# Antibody Fv variants against a bacterial DUF6948 protein

A loop arginine, which the starting antibody Fv surrounds with tyrosines and acidic side chains, is the most distinctive residue of this site on a bacterial DUF6948 domain-containing protein.

Target sequence: MTTQQQENQQGRPVLVTTAHRGVFFGYANATDGETITLTRARLCVYWSPKLRGFMGLAAHGPDADCRIGPAADITLRAITSVVEVAAEAVARFEAAPWR

Starting Fv: VH: EVQLVESGGGLVQPGGSLRLSCAASGFTFSSYTMNWVRQAPGKGLEWVGEIYNSGHGSTTHYAESVKGRFTISRDDSKNSLYLQMNSLKTEDTAVYYCARDDYEDDLFYYTYSPDAPWGQGTTVTVSS VL: DIVMTQTPLSLSVTPGQPASISCKSSQSLTLGDSDVLLNWVLQKPGQSPQRLIYEASNRYSGVPDRFSGSGSGTDFTLKISRVEAEDVGVYYCMQDLSKTTFGQGTKLEIK

The two are predicted to dock like this:
């Protein structure tokens, strides 16, 4: 993941769920299709039960009890939802260490 | 019917060790955070610690009064929660309860499921 | 750690009269803009704790409607509209936001 992609206003921060229960944080230019391409996408491996599901993860962002994977670009198929990520949650995703 | 049954309490000397068990039935044990709570004689309730389910990484947290001496574990195949207590002190004397969280949480979805009673408790006495 | 403070610590009530117990937390118990992680439990003499109220105001199954909870943020109240003999015991508030903590308990007695 390059620095110019992180500093670029290209793409909106989203959390994407898939039919096989994948959950990804990343940046998307288009969110209205049956597939979605994410840049700097990070797999959300698990998160704190205090967040009350993936919607809470999108609203609050990860804490120390969460495991967020390394960044990669991905095109996801079989997506089930695209959730907007709150601004304060984006900062916590970006600060989350790779695990 | 949801049930939690604690066992393993007894009399132990200071510095000793004891292992408590909590047998769970009537619900999907692997989908819940589990807690240990204790009550010293004539005193109020004190949280001892928690363990998340494996979908949430089985992370444990402890009260400062027991950190480093107590270890919480679970065996989802046996529907069992454990509390290993080492370096016991007289102030650890209490009735120990296990308690289930109100949420069934499979990481992706969560369901409010508030009908879990507390267990009956098991008594630990630490005295010389 | 979140400190939970109950008042009063002891309460004597004539049967049929109302009772009110206050619980204050050292920080807000609201998760997001809607969920309040404050519960009430009752421990009757010689028994394990039993659940009464969840999310500040919702009764657990089987809890009589004379029990009601209210409050938000840091200030919470449990009310019993008409106390009955079976209501004696110790009432605890507890928070579930961070490392569960309990209030000191309020002992309710019949006079």
């Amino acid at each position: 993941m390059t620095t110019q992609q992180q500093e670029n206003q290209q793409g909106r921060p989203v959390l994407v769920t898939t039919a096989h229960r994948g959950v990804f944080f990343g940046y998307a230019n288009a969110t209205d299709g049956e597939t979605i391409t994410l840049t700097r996408a990070r797999l959300c491996v698990y998160w704190s039960p205090k967040l009350r599901g993936f919607m809470g993860l999108a609203a609050h962002g990860p804490d120390a009890d969460c495991r967020i994977g390394p960044a990669a670009d991905i095109t996801l198929r079989a997506i089930t939802s695209v959730v907007e990520v709150a601004a304060e949650a984006v900062a916590r995703f970006e600060a989350a260490p790779w695990r | 019917e949801v049930q939690l049954v604690e066992s393993g309490g007894g009399l132990v000397q200071p510095g000793g060790s004891l292992r408590l068990s909590c047998a769970a039935s009537g619900f999907t044990f692997s989908s819940y955070t589990m807690n240990w709570v204790r009550q010293a004689p004539g005193k109020g309730l004190e949280w001892v610690g928690e363990i998340y389910n494996s979908g949430h990484g089985s992370t444990t947290h402890y009260a400062e009064s027991v950190k480093g001496r107590f270890t919480i574990s679970r065996d989802d195949s046996k529907n069992s929660l454990y509390l290993q207590m080492n370096s016991l002190k007289t102030e650890d004397t209490a009735v120990y309860y296990c308690a289930r969280d109100d949420y069934e949480d499979d990481l992706f979805y969560y369901t409010y499921s508030p009908d879990a009673p507390w267990g009956q408790g098991t008594t630990v006495t630490v005295s010389s | 750690d979140i400190v939970m403070t109950q008042t009063p610590l002891s309460l004597s009530v004539t049967p049929g009269q109302p009772a009110s117990i206050s619980c204050k937390s050292s920080q807000s118990l609201t998760l997001g803009d809607s969920d309040v992680l404050l519960n009430w439990v009752l421990q009757k003499p010689g028994q394990s704790p039993q659940r009464l109220i969840y999310e500040a105001s919702n009764r657990y199954s089987g809890v009589p409607d004379r029990f009601s909870g209210s409050g938000s943020g840091t200030d919470f109240t449990l009310k019993i509209s008409r106390v009955e003999a079976e209501d004696v015991g110790v009432y605890y508030c507890m928070q579930d936001l961070s490392k569960t903590t309990f209030g000191q308990g309020t002992k309710l007695e019949i006079k």

Binder residues are marked HC (heavy chain) or LC (light chain), and numbering is sequential along each chain. All structures and binding outcomes are predictions, with no measurements behind them. Each variant is compared with the working design, the best design so far.

## 1. HC H56->M

HC H56, in CDR-H2, hydrogen-bonds to the backbone of target W47 and rests against target P49. With methionine here, the complex is predicted to be less stable, and the edit is dropped. The variant cannot be placed reliably on the target, but methionine's inability to replace that hydrogen bond is a plausible cause.

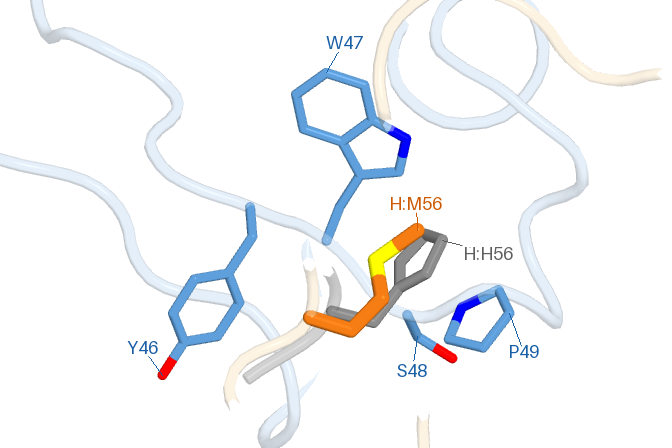
HC H56->M beside target Y46, W47, S48 and P49, with the old side chain gray, the new one orange and the target residues blue. The close-ups each come from a single predicted structure, whose polar contacts are dashed; a bond that most other predictions lack is treated as absent in the text.

## 2. HC Y109->D

HC Y109, in CDR-H3, only grazes target R21. When aspartate is introduced, predicted binding improves, and the edit joins the working design. The aspartate makes no persistent contact, so the benefit may come from longer-range attraction to a site bearing several basic residues.

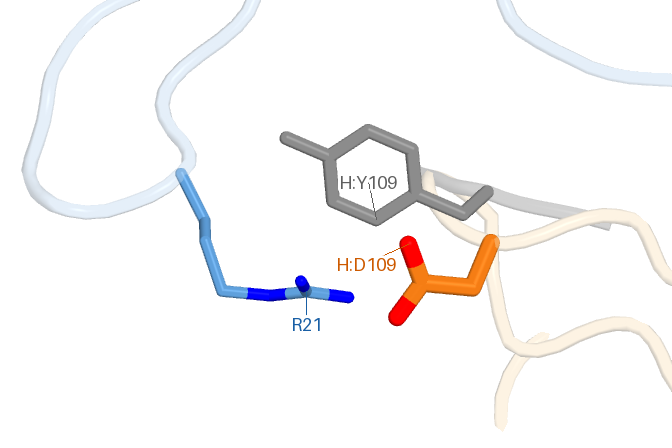
HC Y109->D with target R21.

## 3. LC L97->V

LC L97, in CDR-L3, brushes target K50. Valine is expected to make binding neither stronger nor weaker, so leucine stays. The shorter side chain has no lasting contact, suggesting that the original one contributes little.

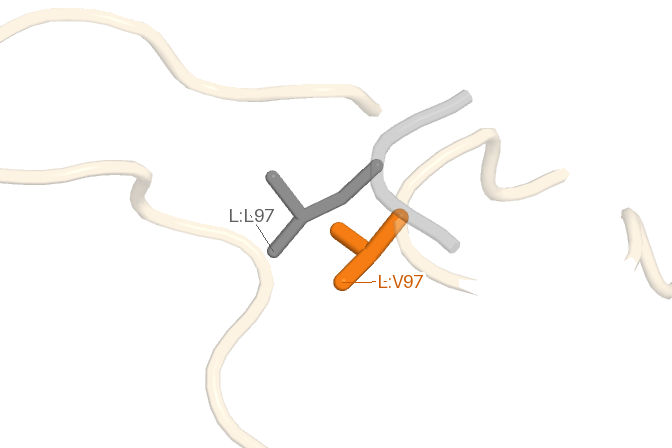
Close-up of LC L97->V.

## 4. LC G32->D

The backbone of LC G32, in CDR-L1, hydrogen-bonds to target H60. The aspartate substitution is about neutral for predicted affinity and is not kept. Only a glancing contact with target H60 remains, so the bond is probably minor or its loss is offset.

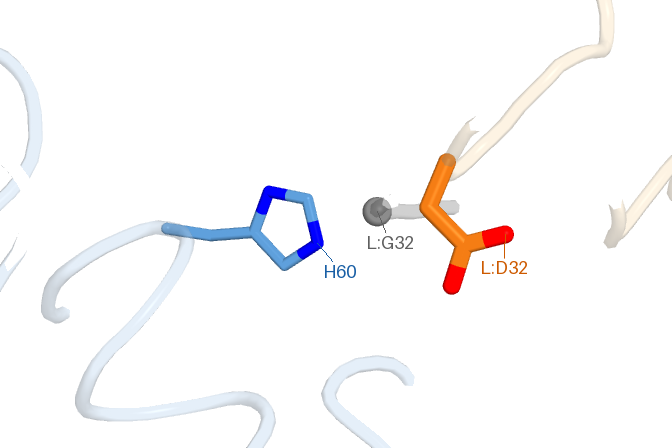
LC G32->D with target H60.

## 5. HC L107->G

HC L107, in CDR-H3, lies against target Y46 and W47. Versus the working design, the glycine variant is predicted to bind better, and it is carried forward.

Glycine only skims target W47, but neighboring HC F108 gains a backbone-to-backbone hydrogen bond with target F54. Meanwhile, HC D106 loses its backbone hydrogen bond to target R21, and LC D35 and LC E55 lose their salt bridges to target R52. Glycine's flexibility may let the loop settle in a way that outweighs these losses.

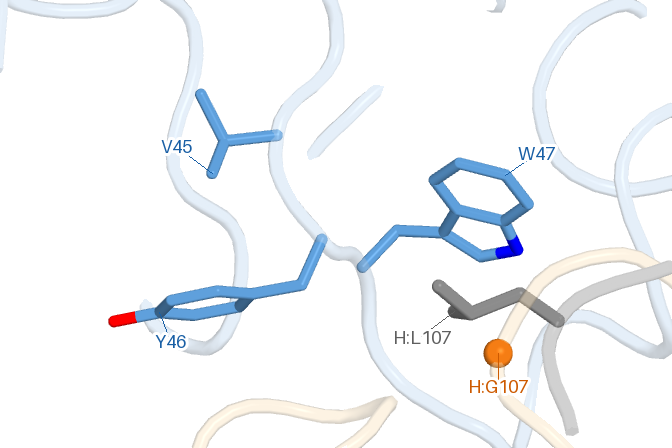
HC L107->G with target V45, Y46 and W47.

## 6. LC L97->M

LC L97 still makes marginal contact with target K50. If the binder acquires methionine here, the modelled complex is about as stable as before, and leucine is retained. Methionine touches the lysine just as lightly, while adjacent LC D96 loses its salt bridge to it at no evident cost.

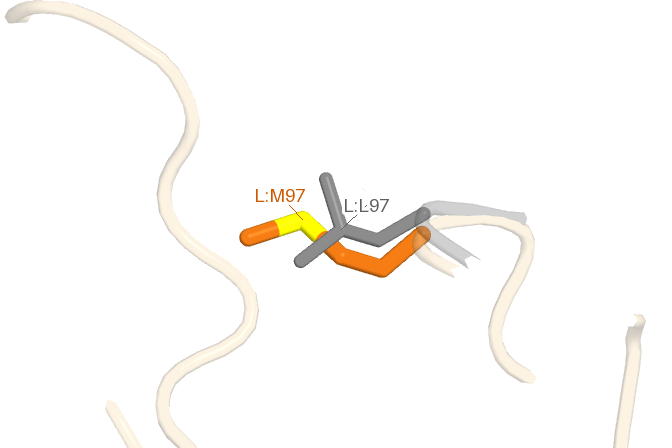
Close-up of LC L97->M.

## 7. HC D106->Q

HC D106, in CDR-H3, forms a salt bridge with target R21. When glutamine takes its place, predicted binding is greatly weakened, so aspartate stays. No dependable bound structure emerges, but removal of the charge that pairs with the arginine is the likely reason.

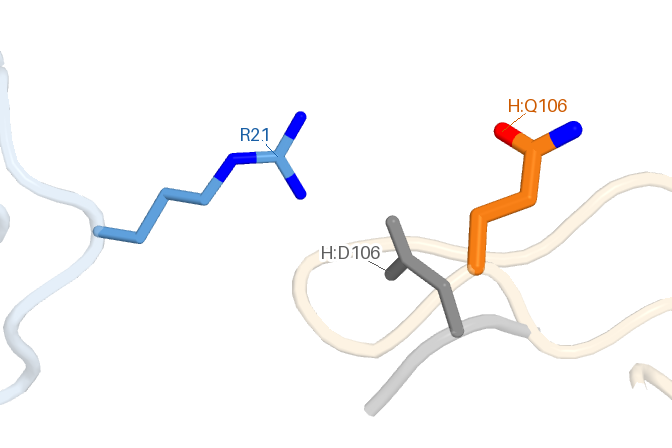
HC D106->Q with target R21.

## 8. HC G57->Q

HC G57, in CDR-H2, just reaches target Y46. There is reason to expect that glutamine makes binding weaker, and the edit is set aside. The new side chain leans on target Y46, while LC D96 loses its backbone hydrogen bond to target K50. The loop may depend on glycine's small size or backbone freedom.

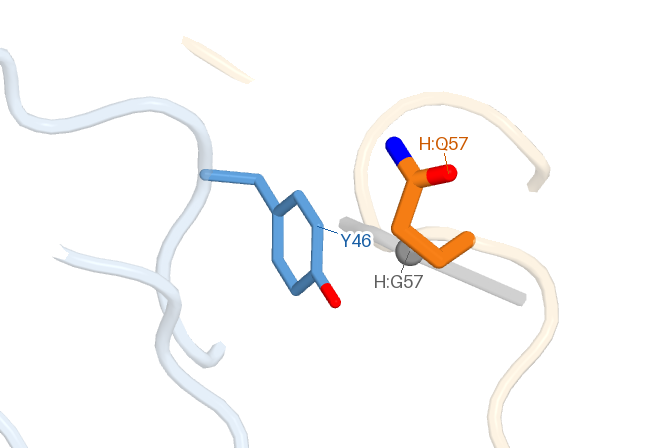
HC G57->Q with target Y46.

## 9. HC F108->W

HC F108, in CDR-H3, nestles among target T17, R21, V23 and F54 and shares a backbone hydrogen bond with the last. The tryptophan substitution reduces predicted affinity and is dropped. Tryptophan contacts the same residues but lacks the hydrogen bond, perhaps because its larger ring displaces the backbone.

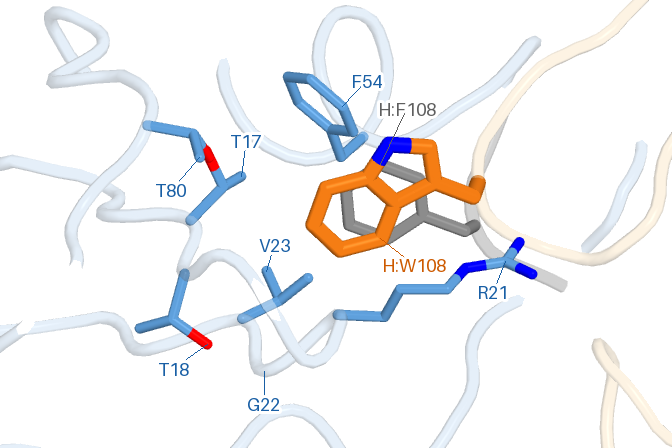
HC F108->W among target residues including T17, R21, V23 and F54.

## 10. HC S54->N

HC S54, in CDR-H2, has no consistent contact with the target. The asparagine variant is predicted to bind about as well as the working design, which remains unchanged. Asparagine finds no partner either, which probably explains the tolerance.

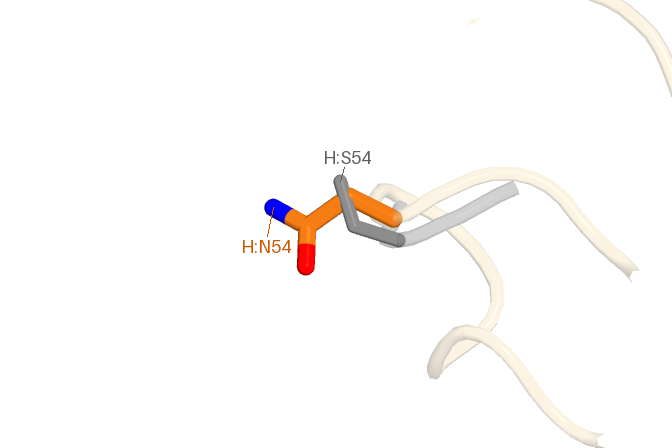
Close-up of HC S54->N.

## 11. HC Y110->E

HC Y110, in CDR-H3, sits against target R52. With glutamate here, the complex is predicted to be far less stable, so tyrosine stays. Glutamate still contacts the arginine, and LC E55 regains its salt bridge to it, so the contacts alone do not explain the loss. A broad aromatic face may give packing that an opposite charge cannot replace.

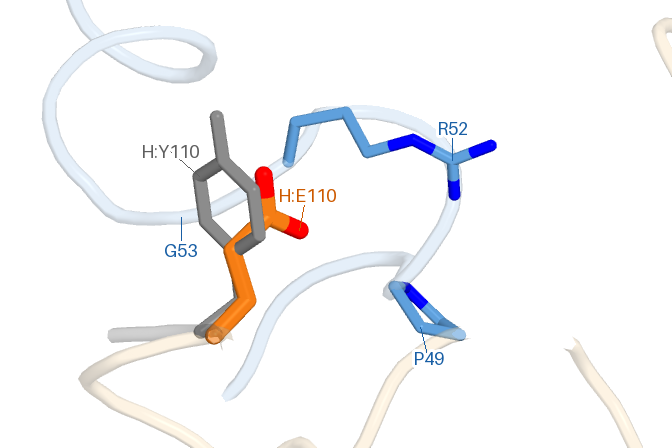
HC Y110->E with target P49, R52 and G53.

## 12. HC D109->R

In the working design, HC D109 now rests against target F54. When arginine is introduced, computed binding weakens, and aspartate is retained. Arginine holds no stable target contact, although LC E55 recovers its salt bridge to target R52. Aspartate thus outperforms both tyrosine and arginine, consistent with a preference for negative charge near this basic site.

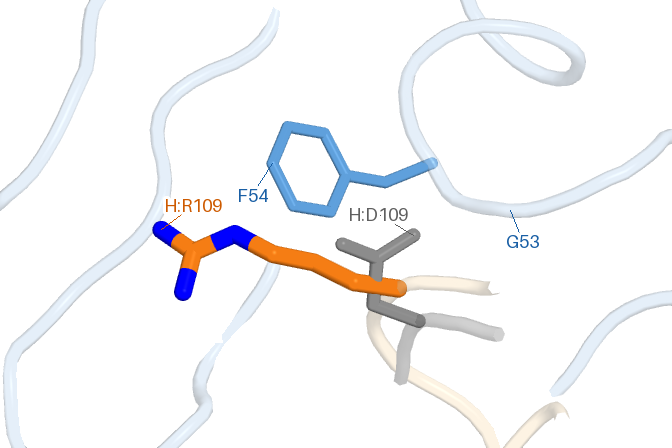
HC D109->R with target G53 and F54.

## 13. HC Y52->S

HC Y52, in CDR-H2, presses against target P49 and D65 and hydrogen-bonds to the latter. Serine is expected to make binding much weaker and is not adopted. The variant's binding geometry is uncertain, but serine is probably too short to supply either the ring's packing or a hydroxyl in the same place.

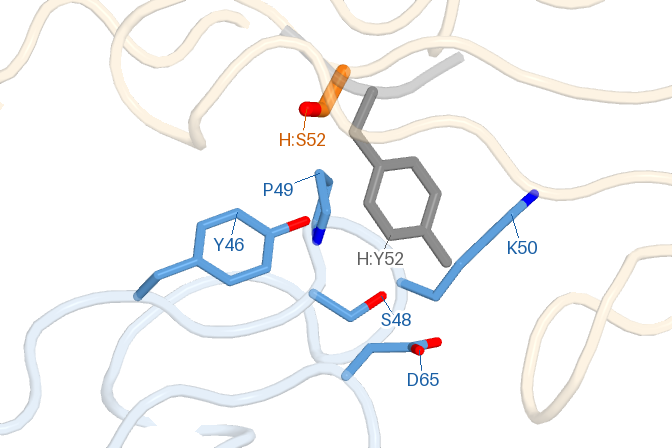
HC Y52->S with target Y46, S48, P49, K50 and D65.

## 14. HC G57->Y

HC G57 has only its faint contact with target Y46. The tyrosine substitution sharply reduces predicted affinity, so glycine stays. The new ring packs against target Y46, and hydrogen bonds appear from HC Y52 to target S48 and from HC Y103 to target R52. These gains do not account for the outcome. As with glutamine, a side chain here may strain the loop, with the bulkier one costing more.

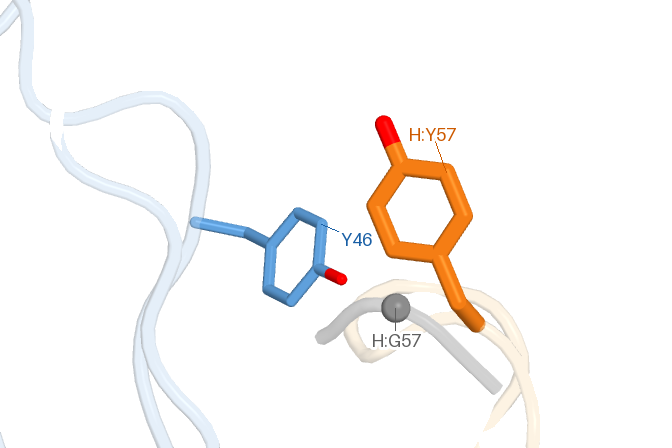
HC G57->Y with target Y46.

## 15. LC V36->T

LC V36, in CDR-L1, makes no sustained target contact. Versus the working design, the threonine variant is modelled as binding about equally well and is not kept. Threonine is similar in size and also stays clear of the target, so its hydroxyl likely adds little.

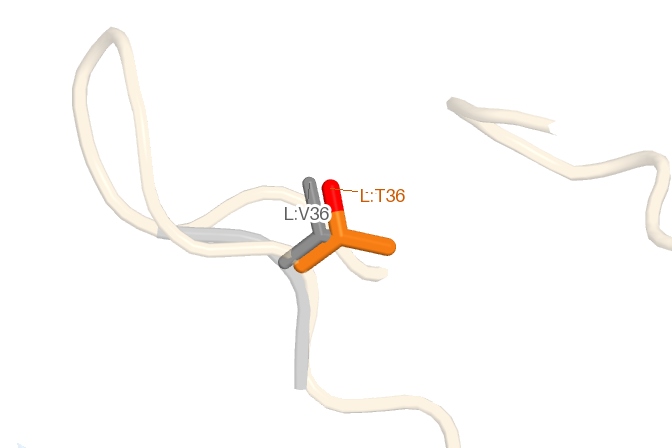
Close-up of LC V36->T.

## 16. LC L37->Y

LC L37, in CDR-L1, lightly touches target R52. Once the binder acquires tyrosine here, the predicted complex is more stable, and the edit is kept.

The tyrosine lies against target R52 and hydrogen-bonds to the backbone of target K50. Target R52 also regains a hydrogen bond with HC Y103 and a salt bridge with LC E55, while LC D96 loses its salt bridge to target K50. The ring probably helps hold the arginine between the two chains.

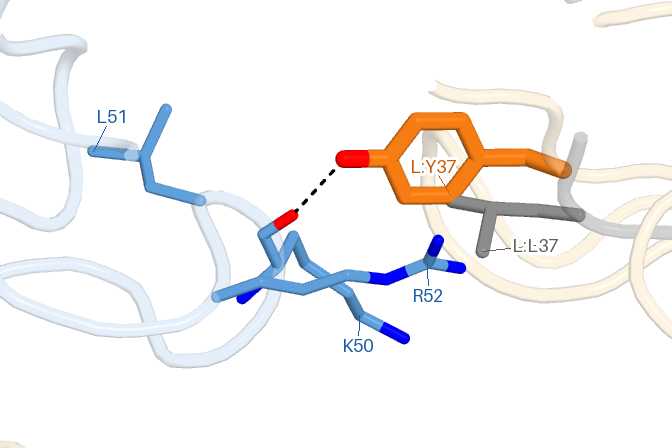
LC L37->Y with target K50, L51 and R52.

## The best design and what the target favors

The best design combines HC L107->G/HC Y109->D/LC L37->Y and is predicted to bind far better than the starting Fv.

Final Fv: VH: EVQLVESGGGLVQPGGSLRLSCAASGFTFSSYTMNWVRQAPGKGLEWVGEIYNSGHGSTTHYAESVKGRFTISRDDSKNSLYLQMNSLKTEDTAVYYCARDDYEDDGFDYTYSPDAPWGQGTTVTVSS VL: DIVMTQTPLSLSVTPGQPASISCKSSQSLTLGDSDVYLNWVLQKPGQSPQRLIYEASNRYSGVPDRFSGSGSGTDFTLKISRVEAEDVGVYYCMQDLSKTTFGQGTKLEIK

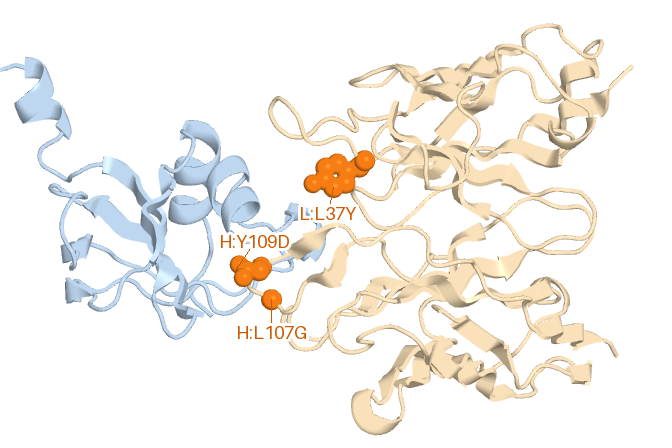
The final complex, with the target pale blue, the binder pale orange and the side chains that differ from the start as orange spheres.

The predictions favor aromatic packing around target R52. Tyrosines at HC 110 and LC 37 provide it, supported by HC Y103 and the charge of LC E55. Target R21 calls for an acidic partner at HC 106, and the patch of target T17, R21, V23 and F54 suits phenylalanine at HC 108 better than tryptophan. Along target W47, P49 and D65, the favored side chains are rings that both pack and hydrogen-bond, namely HC Y52 and HC H56.

Around these anchors, the predictions prefer glycine at HC 57 and HC 107 and aspartate at HC 109. They are indifferent to the edits tried at HC 54, LC 32, LC 36 and LC 97. They disfavor neutralizing HC D106, placing arginine at HC 109, stripping the rings from the anchors, and adding bulk at HC 57, even when that bulk brings new contacts.